Designing a minibinder against chemotaxis protein methyltransferase CheR

The target, CheR: MSETTPLRVLLVDDNDLAAELLAEFVGIVGHQVHVAGTATEGLALATEHAPQVAIVDIILPDMDGYQLAKRLRAQFGANLLILALSGLPRNADHADDAVFDGWLEKPVDLAALESRLQQAAAERAS

The starting binder: SRERLRRYRRYYKVAGRKVVKNIKKSKDELGEDADEVLDRLKKEFEKTLKSEFGSDISEDDLDELGEFFYEEVKSLFNFIRRRRRQ

All structures and outcomes here are computed predictions rather than measurements, so real binding may differ.

1. Problem: Judge the K24->H + E72->I + L76->I variant: does binding drop? Solution: Yes, it is predicted to drop sharply. In the starting binder, K24 on helix 1 forms a salt bridge with target E20. On helix 3, E72 rests against target L21, and L76 against target L21 and F25. The variant has no reliable placement on CheR, so its contacts cannot be read, and no single mutation can be blamed. The starting binder remains the parent sequence.

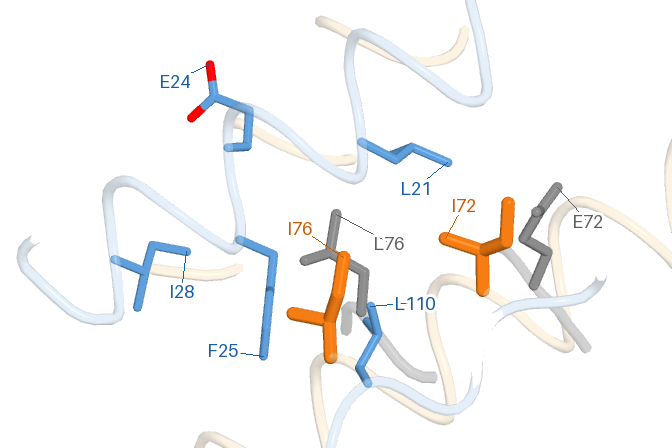
Binder L76->I and E72->I near target L21, F25 and L110, with old side chains in gray, new ones in orange and target residues in blue. In every panel, a dashed line is a polar contact in that particular model; only those that persist from model to model count as bonds in the text.

2. Problem: Does the L76->F variant bind more tightly than the parent sequence? Solution: Yes, more tightly, according to the prediction. Leucine touches target L21 and F25, whereas phenylalanine reaches target L21, E24 and L110. The larger ring probably fills this mostly hydrophobic surface better, even though binder E72, F79 and I80 lose contact with target L21, E114 and I28, respectively. The mutation is carried forward.

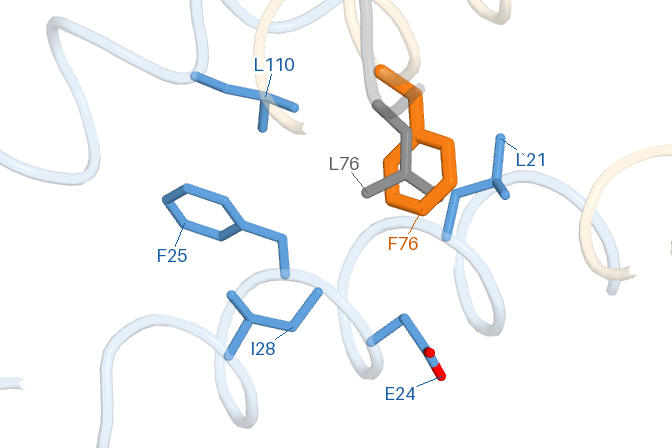
Binder L76->F among target L21, E24, F25 and L110.

3. Problem: What's the binding verdict on E64->N? Solution: Indifferent: no real change is predicted. Neither side chain at this helix 3 position keeps in contact with CheR, which may be why removing the charge matters little. Binder E72 also loses its contact with target P107, at no evident cost. The parent sequence keeps E64.

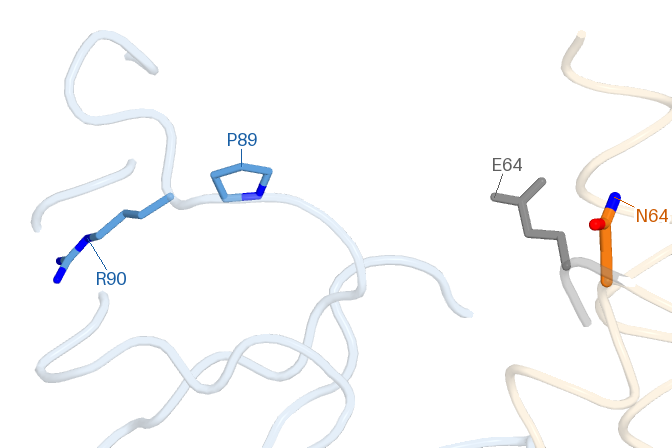
Binder E64->N, shown with target P89 and R90.

4. Problem: Is E59->D + E72->R + F76->I better, worse or the same as the parent sequence for binding? Solution: Far worse, the model suggests. All three sites lie on binder helix 3, where E59 has no lasting partner, E72 meets target P107, and F76 meets target L21, E24 and L110. The variant cannot be placed with confidence. Losing the ring that helps in step 2 is a plausible cause, but the charge reversal at position 72 could also contribute. None of these mutations is kept.

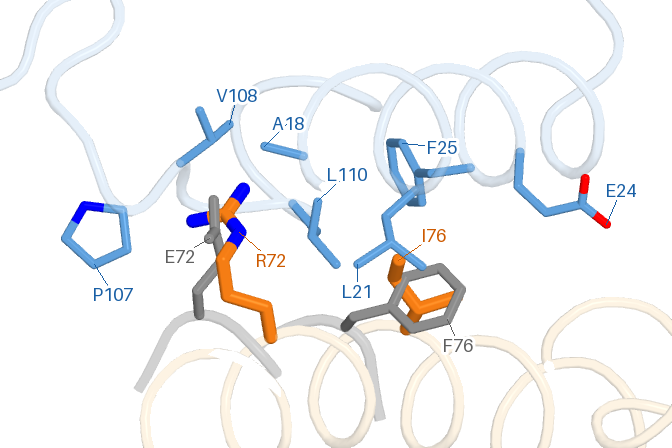
Binder F76->I and E72->R near target L21, E24, P107 and L110.

5. Problem: Should I expect E72->S to boost binding? Solution: No, expect a decline. The glutamate on helix 3 lies against P107 in a target loop, while serine only grazes target P107 and L21. Binder I23 also loses touch with target L17. Glutamate has a carbon stem that can cover nonpolar neighbors, and serine may be too short to do the same. E72 stays.

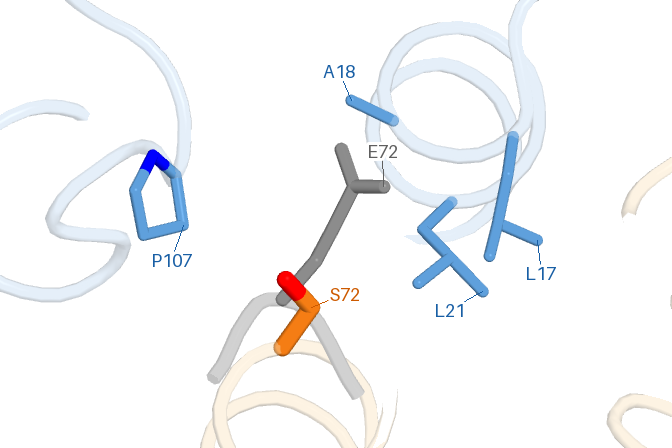
Binder E72->S beside target L17, A18, L21 and P107.

6. Problem: How would you describe the impact of V20->A + I23->V + F69->Y on binding? Solution: Negative, going by the prediction. On binder helix 1, V20 contacts target L17 and E20, and I23 contacts target L17. Their smaller replacements only skim the surface. On helix 3, tyrosine preserves the contact F69 makes with target L17, and E72 gains one with target A18. Looser packing around that leucine seems a likely cause, although the mutations are not tested separately. The parent sequence is unchanged.

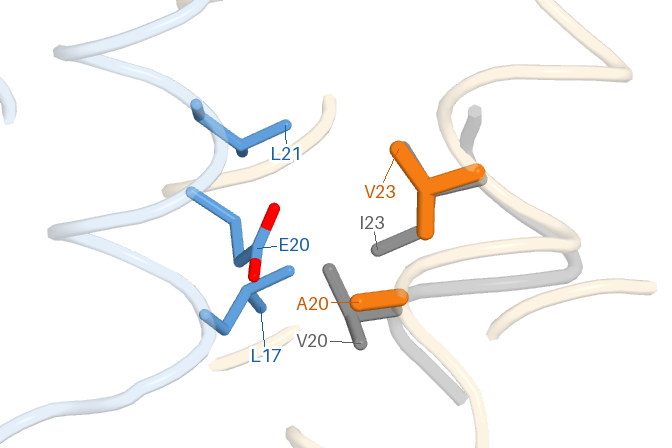
Binder V20->A and I23->V facing target L17, E20 and L21.

7. Problem: Judge the K24->M variant: does binding drop? Solution: No, predicted binding climbs substantially. On helix 1, the lysine's salt bridge with target E20 gives way to a methionine lying against both E20 and L21 of the target. Binder E72 also regains its contact with target L21. A surface salt bridge competes with water, so covering the leucine with a flexible, nonpolar side chain may be worth more. M24 joins F76 in the parent sequence.

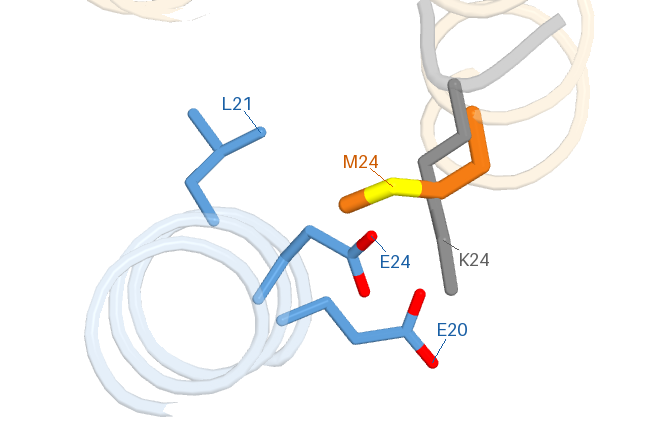
Binder K24->M next to target E20, L21 and E24.

8. Problem: Does the K13->L + F76->I + F79->R variant bind more tightly than the parent sequence? Solution: No, far less tightly in the prediction. In the parent sequence, K13 on helix 1 pairs with target D14. On helix 3, F76 covers target L21 and E24, and F79 nestles among target F25, I28, V29 and L110. The model finds no dependable arrangement for the variant. Removing a salt bridge, shrinking position 76 and putting a charge into a hydrophobic patch could each hurt. All three mutations are discarded.

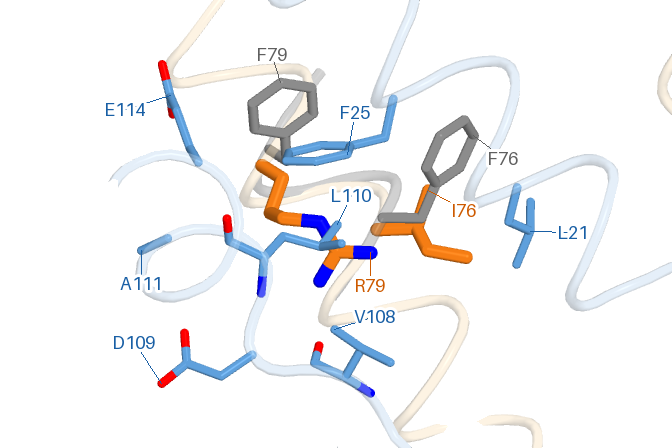
Binder F76->I and F79->R near target L21, F25 and L110, with the variant overlaid on the parent sequence's pose.

9. Problem: What's the binding verdict on Y12->L + E72->I + F79->L? Solution: Unfavorable: much weaker binding is predicted. Binder Y12 on helix 1 lies against target N15 and L17, but leucine only brushes target D16 and L17. On helix 3, I72 makes faint versions of the glutamate's contacts with target L21 and P107, and L79 holds target F25 and L110 but misses I28 and V29. Binder V20 and I23 also lose target L17, and M24 loses target L21. New contacts, including binder I80 with target I28, apparently cannot offset this widespread loosening. The variant is set aside.

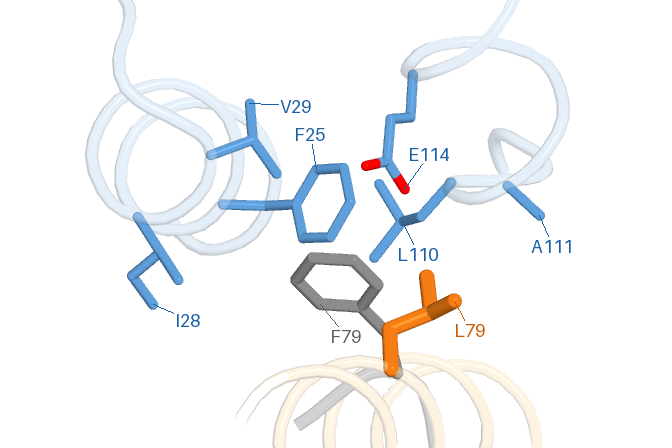
Binder F79->L among target F25, I28, V29 and L110.

10. Problem: Is Y12->E better, worse or the same as the parent sequence for binding? Solution: Worse, as modelled. Glutamate still touches target L17, but it loses target N15 and brings a negative charge close to target D16. Binder R17 loses its salt bridge with that aspartate, and binder V20 and I23 come away from target L17. Repulsion and the missing ring probably outweigh gains such as a salt bridge from binder R9 to target D13. Y12 stays.

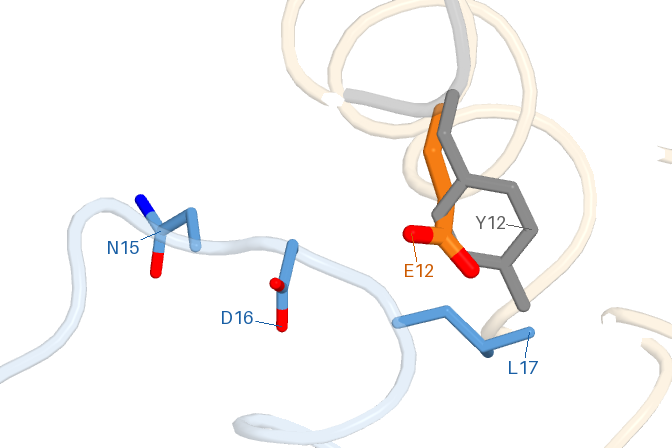
Binder Y12->E beside target N15, D16 and L17.

11. Problem: Should I expect F76->K to boost binding? Solution: No, expect a steep decline. The ring's contacts with target L21 and E24 vanish, lysine finds no stable partner, and the binder sits differently on CheR. Despite the nearby target glutamate, this site seems to need hydrophobic bulk, consistent with phenylalanine outdoing leucine in step 2. F76 is retained.

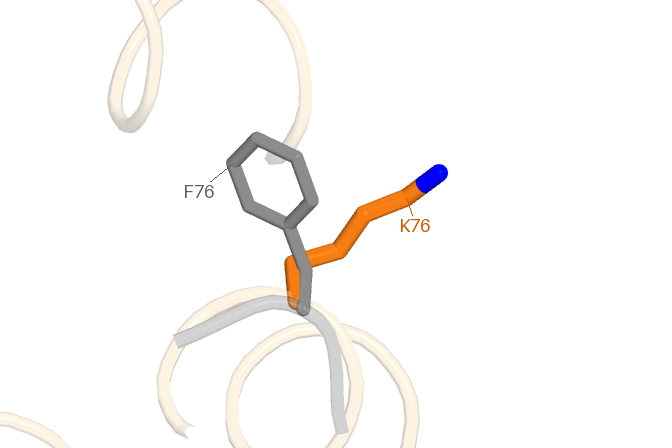
Binder F76->K, with the old binder overlaid on the new pose and no target residue close enough to draw.

12. Problem: How would you describe the impact of F68->K on binding? Solution: Strongly negative, the model predicts. F68 on binder helix 3 leans on K106 and P107 in a target loop, whereas lysine makes only a glancing contact with target N15. Helix 1 suffers too, losing among other contacts the salt bridge from binder K13 to target D14. Lysine lacks a flat face to lay against proline and may be repelled by target K106. The mutation is dropped.

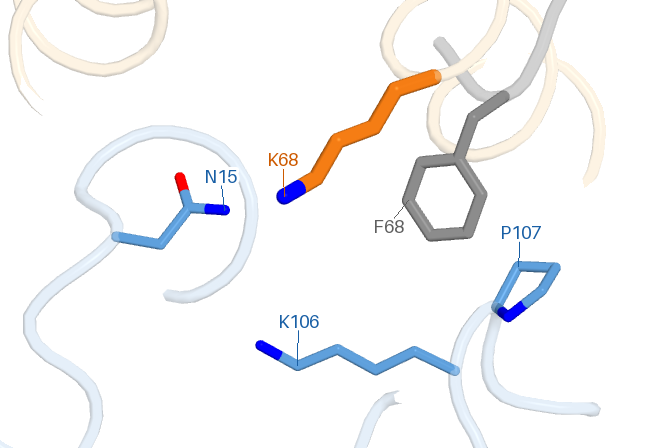
Binder F68->K near target N15, K106 and P107.

13. Problem: Judge the F69->S variant: does binding drop? Solution: Yes, a large drop is predicted. Binder F69 reaches from helix 3 to target L17, and with serine there the binder's position becomes uncertain. A small polar side chain probably leaves a gap beside that leucine, and it might also weaken the packing between the binder's own helices. F69 stays.

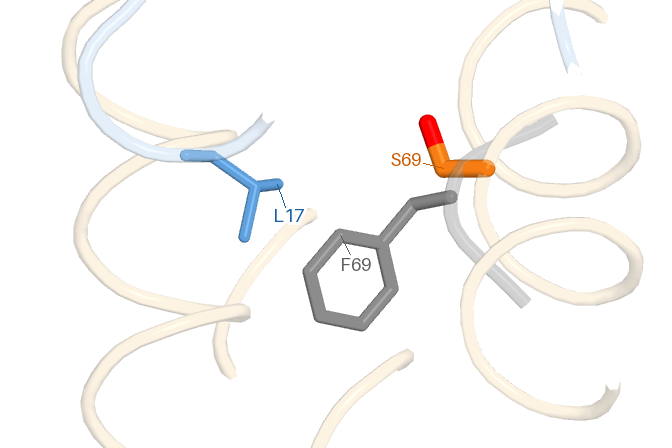
Binder F69->S beside target L17, with the variant overlaid on the parent sequence's pose.

14. Problem: Does the R10->E + F68->Y + R83->K variant bind more tightly than the parent sequence? Solution: Yes, tighter binding is predicted. Position 10 on helix 1 has no persistent target contact before or after. On helix 3, Y68 keeps the ring against target K106 and P107, while K83 keeps the salt bridge to target E114 but gives up the arginine's contact with target I28. These contacts do not explain the gain, and no one mutation can take the credit. All three are carried forward.

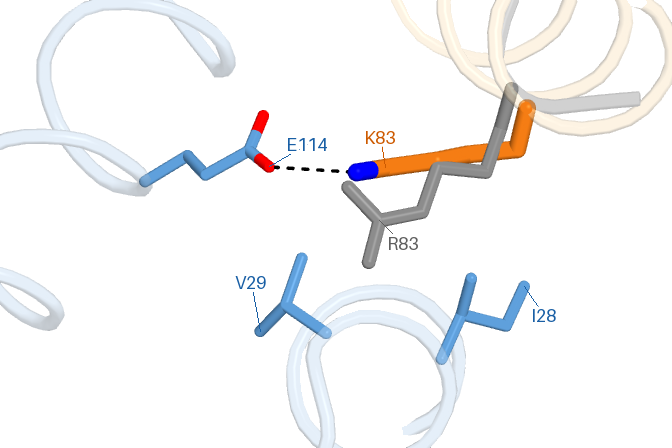
Binder R83->K near target I28, V29 and E114.

15. Problem: What's the binding verdict on R9->H? Solution: Indifferent: computed binding is about the same. R9 on binder helix 1 forms salt bridges with target D14 and D57, touches target I59 and hydrogen-bonds to its backbone, but it also sits near the positive target K106. Histidine hydrogen-bonds to target D14 and still touches I59, while binder L5 gains contact with target G87. Reduced repulsion may help balance the lost salt bridges. The parent sequence keeps R9.

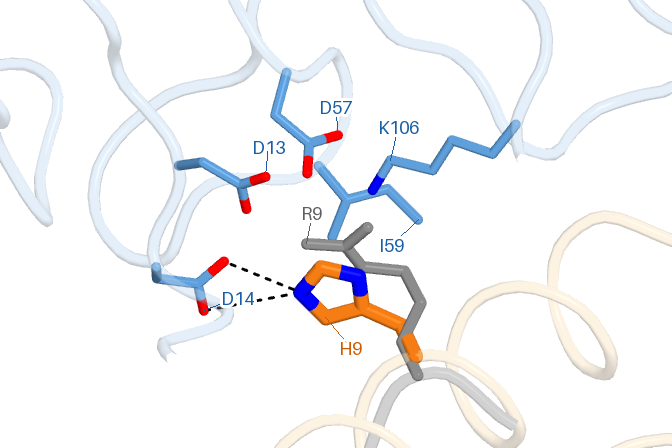
Binder R9->H among target D14, D57, I59 and K106.

16. Problem: Is E72->N better, worse or the same as the parent sequence for binding? Solution: Worse, in the prediction. Glutamate spans target L21 and P107, but asparagine reaches only the proline. As with serine in step 5, shorter reach may be responsible, though both mutations also remove a negative charge. E72 is retained.

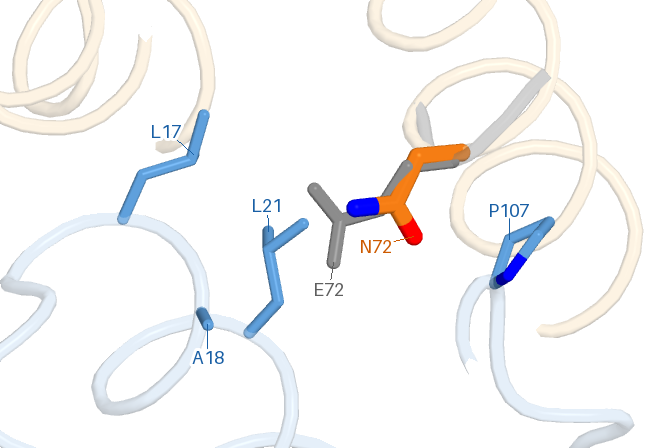
Binder E72->N beside target L17, A18, L21 and P107.

17. Problem: Should I expect L5->F + K21->A + S75->N to boost binding? Solution: No, expect a large decline. On binder helix 1, L5 touches target I59 and L88, contacts that phenylalanine fails to keep, and position 21 has no regular partner either way. On helix 3, S75 lightly brushes target V108 and L110, while N75 hydrogen-bonds to the backbone of V108. The binder shifts, and its K13, I23 and M24 lose target D14, L17 and L21, respectively. Either the bulkier ring or the new hydrogen bond might drive the shift. The variant is not kept.

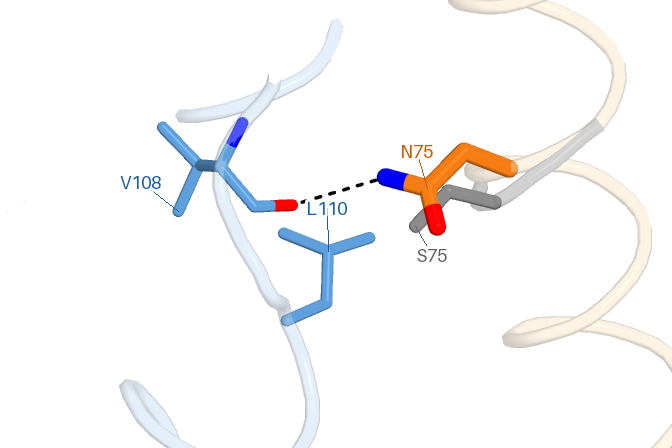
Binder S75->N next to target V108 and L110.

The best design is the one from step 14. It carries R10->E + K24->M + F68->Y + L76->F + R83->K, has a confidently modelled interface and is predicted to bind far better than the starting binder.

Its sequence: SRERLRRYREYYKVAGRKVVKNIMKSKDELGEDADEVLDRLKKEFEKTLKSEFGSDISEDDLDELGEYFYEEVKSFFNFIRRKRRQ

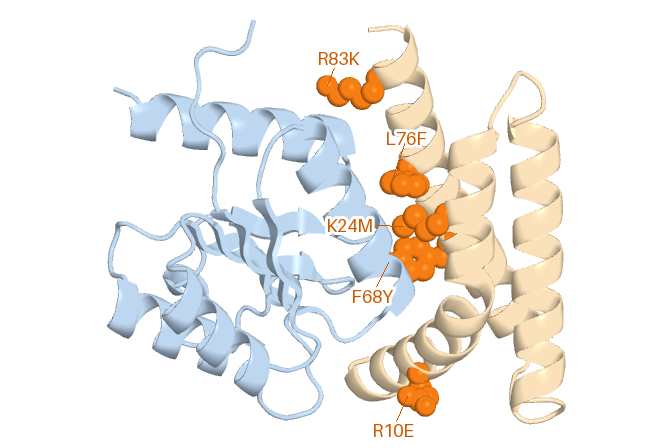
The final complex, with CheR in pale blue, the binder in pale orange and side chains that differ from the start as orange spheres.

So what does CheR want from a binder? The predictions favor hydrophobic coverage around target L21, with methionine at binder position 24 and phenylalanine at 76 each helping as single mutations. They also favor aromatic rings at binder position 68, against target K106 and P107, and at 12 and 69, against target L17. Binder V20 and I23 beside that leucine, and F79 in the target patch of F25, I28, V29 and L110, look worth keeping, though they are only changed alongside other residues.

Among the binder's polar residues, glutamate at 72 is preferred to serine or asparagine. Positive side chains at 9, 13, 17, 27, 82 and 83 pair with target acids in the final model, although position 9 tolerates histidine. The predictions argue against lysine at binder positions 68 and 76, a negative charge at 12 beside target D16, and smaller side chains around target L17.